The starting design is a 125-residue nanobody (VHH), modelled against a helix and the adjoining loop of a PBP domain-containing protein from Chromatiaceae.

Target sequence: MIVTPLLLPKRFFPTMARASWASRRPFRRILLCLAMTGGLAHGQEVIVNSDVHLDAIDRNFARLLITMRMPQWPDKRPVTVFVLPDNNPVHESFAKRVLEVYPYQLRRTWDRQVFSGTGQAPRQVANEQEMIERVSQTAGAVGYVSSPPDTDLVKVLEVEK

Starting nanobody sequence: DVQLVESGGGLVQPGGSLRLSCAASGRISSIYIMGWFRQAPGKEREFVVAINSRGDIIDAVSLEGRFTISRDNAKNTVYLQINSLRPEDTAVYYCASLVRDQGQPSGGGDYPIYWGQGTLVTVSS

Every structure and binding outcome here is a prediction from modelling, not a measurement. Numbering is sequential along each chain and follows no antibody scheme.

The binder's I33, F37, F47, A50, A96 and L98 gather around target F115, while its Y32 and N52 hydrogen-bond to target D111. In CDR2, I58 lies against target D111 and R112, the backbone of D59 bonds to target R112, and R54 forms a salt bridge with target D86 while sitting near the like charge of target R107. In CDR3, G107 makes a backbone hydrogen bond with target P122.

With D56Y in CDR2 and D101Y in CDR3, the predicted association with the target improves. Binder D56 has no lasting contact, whereas Y56 rests against target Y104, R107 and R108. An aromatic ring suits both a neighbouring tyrosine and the flat ends of arginines. Position 101 stays clear of the target either way, so Y56 is the likelier cause, though the two are not tested apart. Both are carried forward.

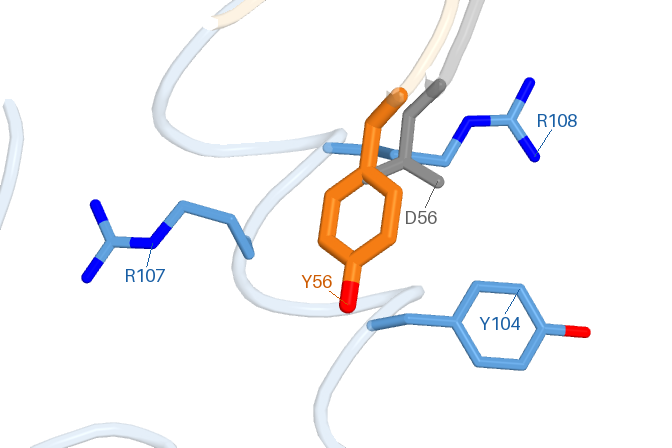
D56Y beside target Y104, R107 and R108, with the old side chain gray, the new one orange and target residues blue. Each close-up shows one of several predicted models, with close polar atoms joined by dashes; the text goes by what most predictions agree on, which may be fewer bonds.

The variant with I33P in CDR1 and I113V in CDR3 is likely to bind far less avidly than the best design so far. Binder I33 sits against target D111 and F115, while I113 only grazes target V114 and F115. The variant has no reliable pose. Proline may distort CDR1 and remove cover from target F115, but the loss cannot be assigned to either substitution alone.

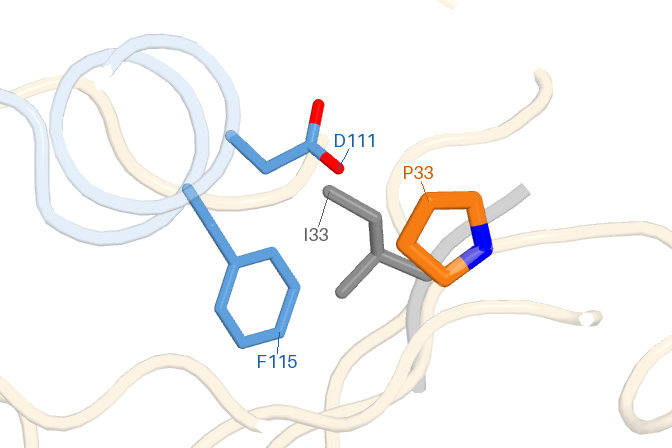
I33P laid onto the earlier design's pose, with target D111 and F115.

Modelling N52D with I58Q, both in CDR2, suggests poorer binding. Binder D52 loses the hydrogen bond to target D111 and only brushes target R108. Binder Q58 keeps contact with target R112 and bonds to target S116, but leaves target D111. The pose shifts, and binder Y32 also loses its bond to that aspartate. These losses seem to outweigh the new contacts, and the pair is dropped.

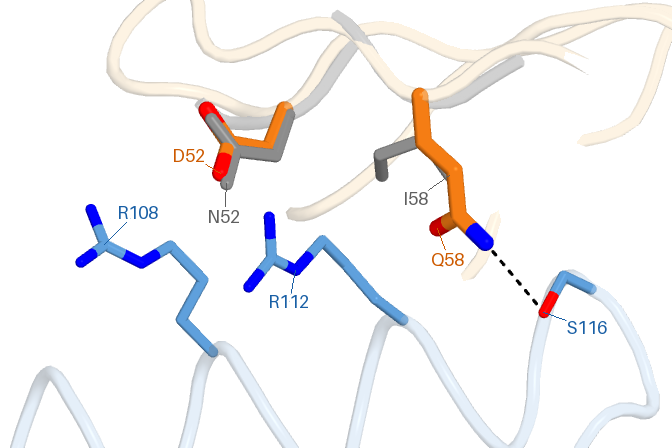
I58Q and N52D near target R108, R112 and S116, with the old binder laid onto the new pose.

The L98I substitution in CDR3 is predicted to hurt badly. Both side chains touch target V114 and F115. Elsewhere, binder Y111 gains contact with target V114 and binder Y56 loses target R108, which hardly explains so large a drop. Isoleucine branches closer to the backbone than leucine and may fit less well here.

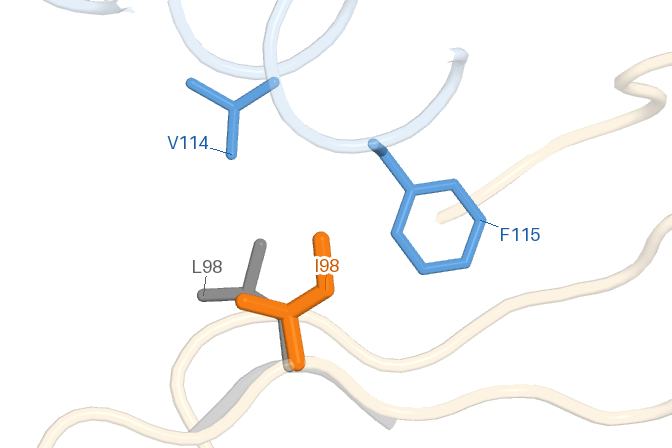
L98I with target V114 and F115.

With R54Y in CDR2, the modelled association improves. The salt bridge to target D86 goes, binder Y54 finds no steady partner, and binder L98 loses touch with target V114, so the contacts do not explain the gain. Removing a positive charge beside an arginine-rich helix may be worth more than the bridge. Y54 joins the best design so far.

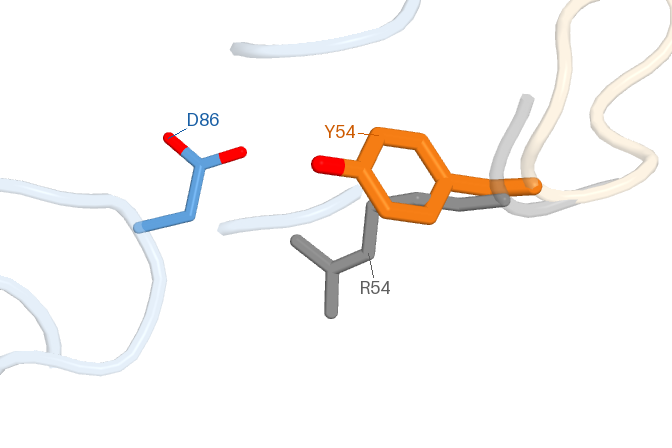
R54Y with target D86.

The L98T variant is likely to bind much less avidly than the best design so far. Threonine still touches target F115, and binder Y111 again picks up target V114. Threonine is smaller and more polar than leucine, but it also shares isoleucine's early branch, which suggests that shape matters at this CDR3 position.

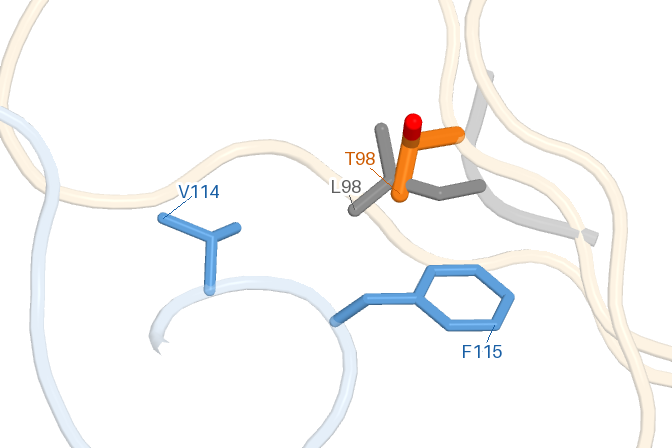
L98T with target V114 and F115.

Modelling I58L in CDR2 suggests better binding. Leucine keeps isoleucine's contacts with target D111 and R112 and adds target R108, while binder S106 settles against target Q124. Branching farther out probably lets leucine lie along more of the carbon stems of these charged residues. L58 is carried forward.

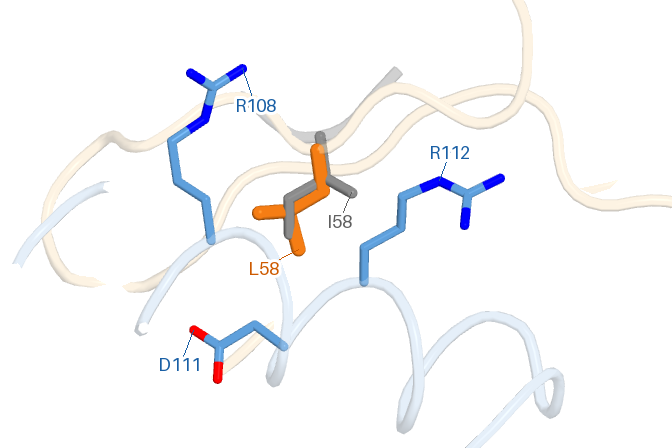
I58L with target R108, D111 and R112.

The S106G substitution in CDR3 is predicted to make little difference. Serine lies against target Q124 and shares a backbone hydrogen bond with it, whereas glycine only skims target A121, P122 and Q124. This loop contact appears dispensable, but nothing is gained, so S106 stays.

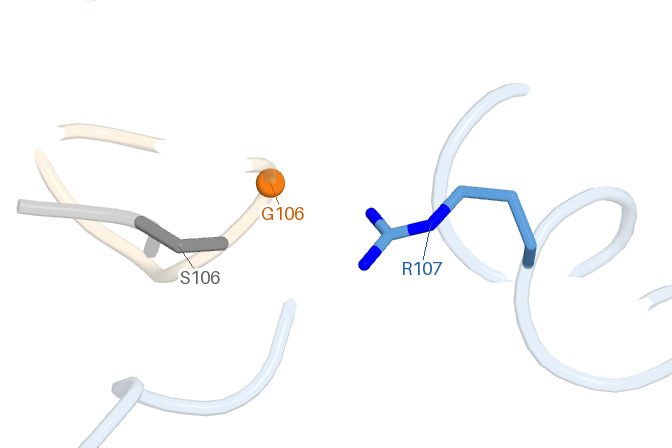
S106G with target R107, the old binder laid onto the new pose.

With G108D in CDR3, the predicted association holds. Glycine grazes target A121 and R123, and aspartate grazes target R123 and R134. The charges are complementary, but no firm pairing forms, and the substitution is not kept.

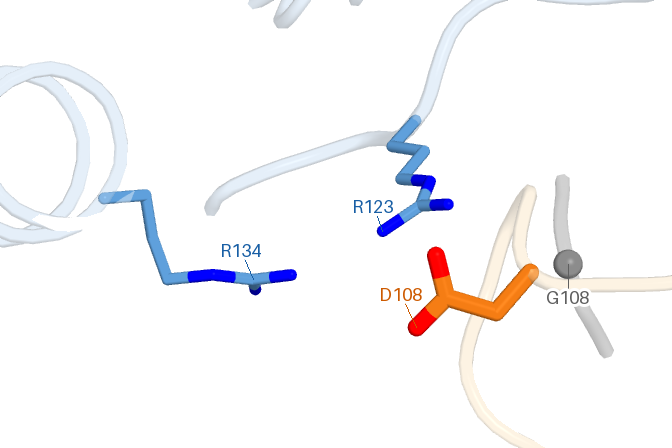
G108D with target R123 and R134.

The G109Y variant is likely to bind about as well as the best design so far. This CDR3 glycine has no regular contact, while tyrosine hydrogen-bonds to target R107 and D111 and lies against target V114 and A121. Binder S106 loses its packing on target Q124. The cost of rearranging the loop may offset the new contacts, and G109 stays.

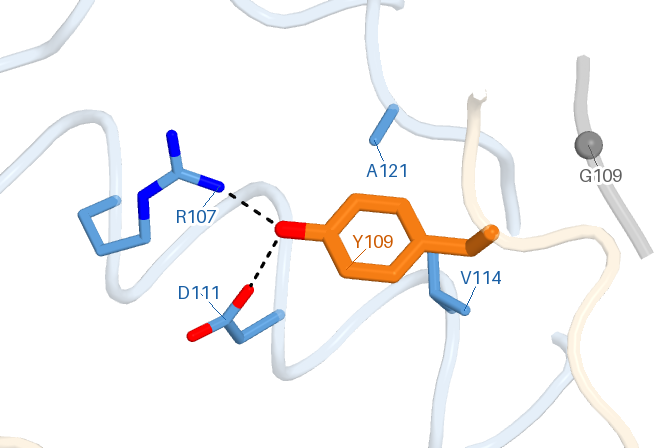
G109Y with target R107, D111, V114 and A121, the old binder laid onto the new pose.

Modelling P105S with G108D, both in CDR3, suggests unchanged binding. Position 105 is off the target before and after, and D108 lacks even glycine's light contacts. The backbone bond from binder D59 to target R112 and the packing of binder S106 on target Q124 disappear at no evident cost. Neither substitution is kept.

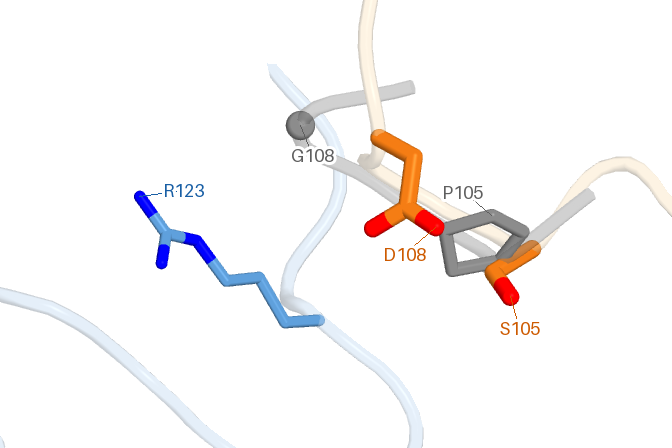
G108D and P105S with target R123.

The S53T substitution in CDR2 seems to do nothing to predicted binding. Neither residue engages the target, so the extra methyl group has no apparent partner. S53 stays.

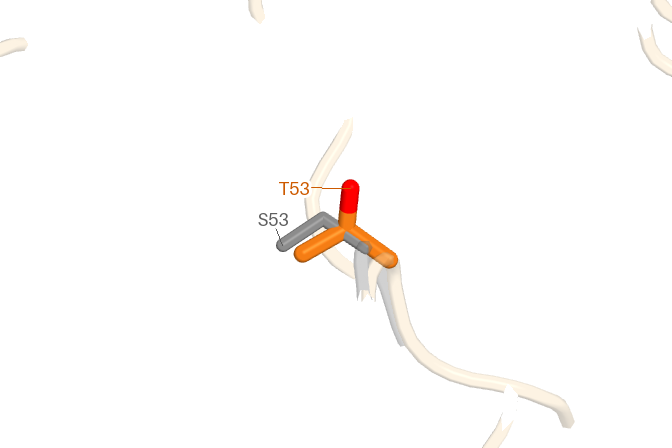
S53T, with no target residue close enough to be drawn.

With L58Y in CDR2, the modelled association deteriorates sharply. Of leucine's partners, target R108, D111 and R112, tyrosine keeps only R112. The pose shifts, breaking the hydrogen bonds from binder N52 to target D111 and from the binder I57 backbone to target R108, and binder Y56 leaves target R107. The ring is probably too bulky to let CDR2 sit close to the helix.

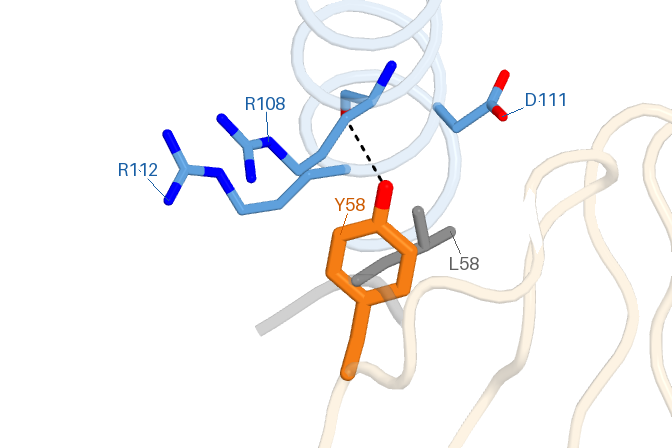
L58Y with target R108, D111 and R112.

The variant with N52D alone is likely to bind far less avidly than the best design so far. Binder D52 trades the hydrogen bond with target D111 for a salt bridge with target R112, and the pose moves. Binder F37, Y56 and I57 lose their contacts with target S116, R107 and R108, respectively. Asparagine can donate a hydrogen bond to a carboxylate, whereas aspartate would repel it, which may also account for the earlier loss alongside I58Q.

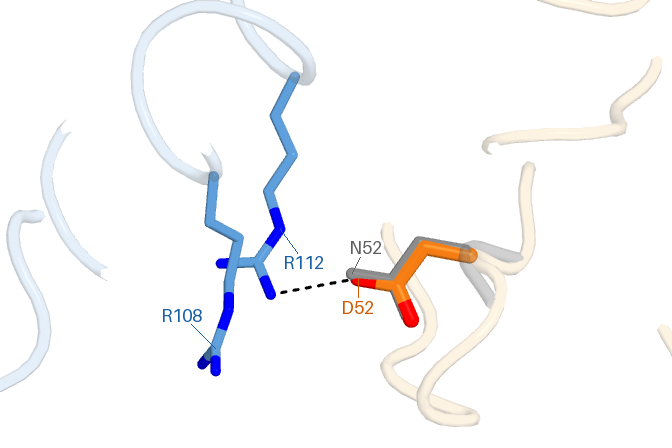
N52D with target R108 and R112, the old binder laid onto the new pose.

Modelling I113E in CDR3 suggests no real change in binding. Isoleucine only brushes target F115, and glutamate makes no stable contact. Binder P112 takes up contact with target F115 as binder A96 loses it, and binder S106 stops packing on target Q124. Position 113 looks peripheral, which hints that proline was the problem in the I33P and I113V pair. I113 stays.

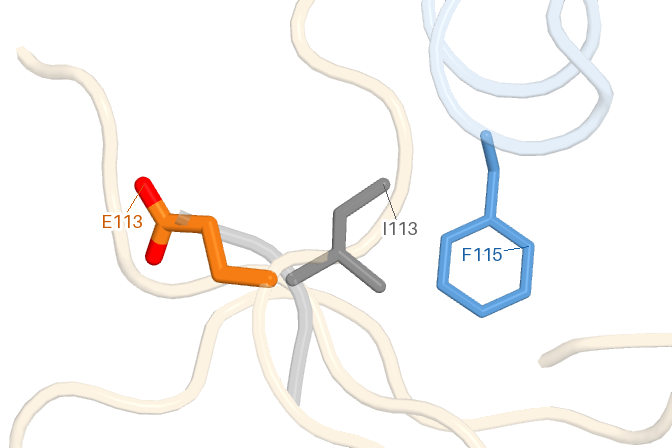
I113E with target F115.

Combining Q104P and G108D in CDR3 is predicted to have little effect. Binder position 104 stays off the target. This time D108 goes beyond glycine's light touch, lying against target R123 and forming salt bridges with both R123 and R134. Binder G107 gains a backbone bond to target A121, while binder S106 loses its packing on target Q124. These bridges may be too exposed to water to pay, and the pair is dropped.

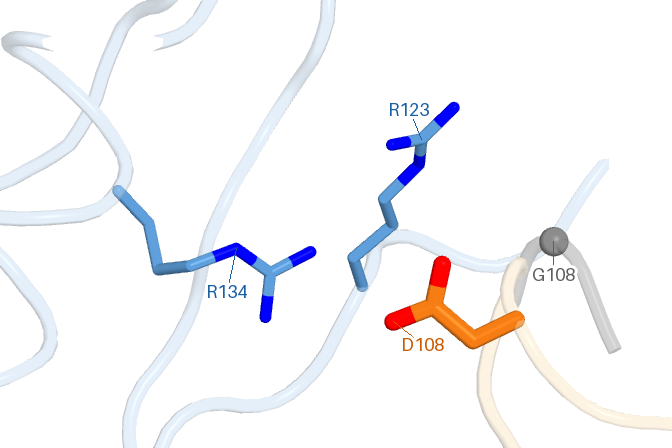
G108D with target R123 and R134.

The best design overall carries R54Y, D56Y, I58L and D101Y. It is predicted to bind far better than the starting design, and its interface is modelled with confidence.

Final sequence: DVQLVESGGGLVQPGGSLRLSCAASGRISSIYIMGWFRQAPGKEREFVVAINSYGYILDAVSLEGRFTISRDNAKNTVYLQINSLRPEDTAVYYCASLVRYQGQPSGGGDYPIYWGQGTLVTVSS

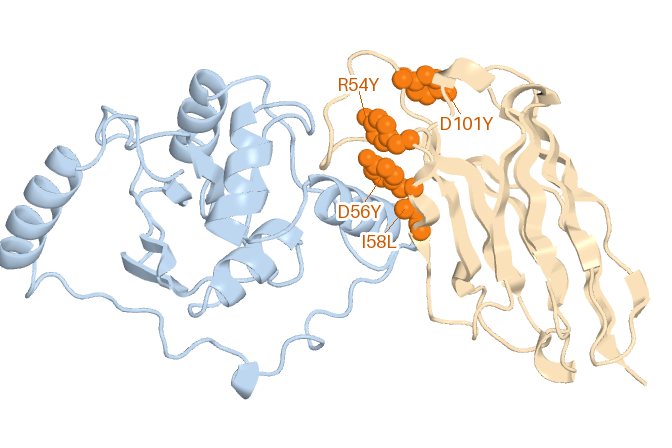
The final complex, with the target pale blue, the binder pale orange and the side chains that differ from the start as orange spheres.

The predictions favor a binder that surrounds target F115 with nonpolar side chains: I33, F37, F47, A50, A96 and L98. At 98 they prefer leucine to isoleucine or threonine, and proline at 33 is suspect. Target D111 is best met by neutral hydrogen-bond donors, binder Y32 and N52, with no negative charge at 52.

Along the target's R107, R108 and R112, the predictions favor uncharged packing from CDR2: leucine at 58, where tyrosine fares badly, and probably tyrosine at 56, supported by backbone bonds from 57 and 59. At binder position 54, tyrosine is preferred to arginine even at the price of a salt bridge. The substitutions tried in CDR3 between 104 and 109 are tolerated, but their extra hydrogen bonds and salt bridges bring no predicted gain.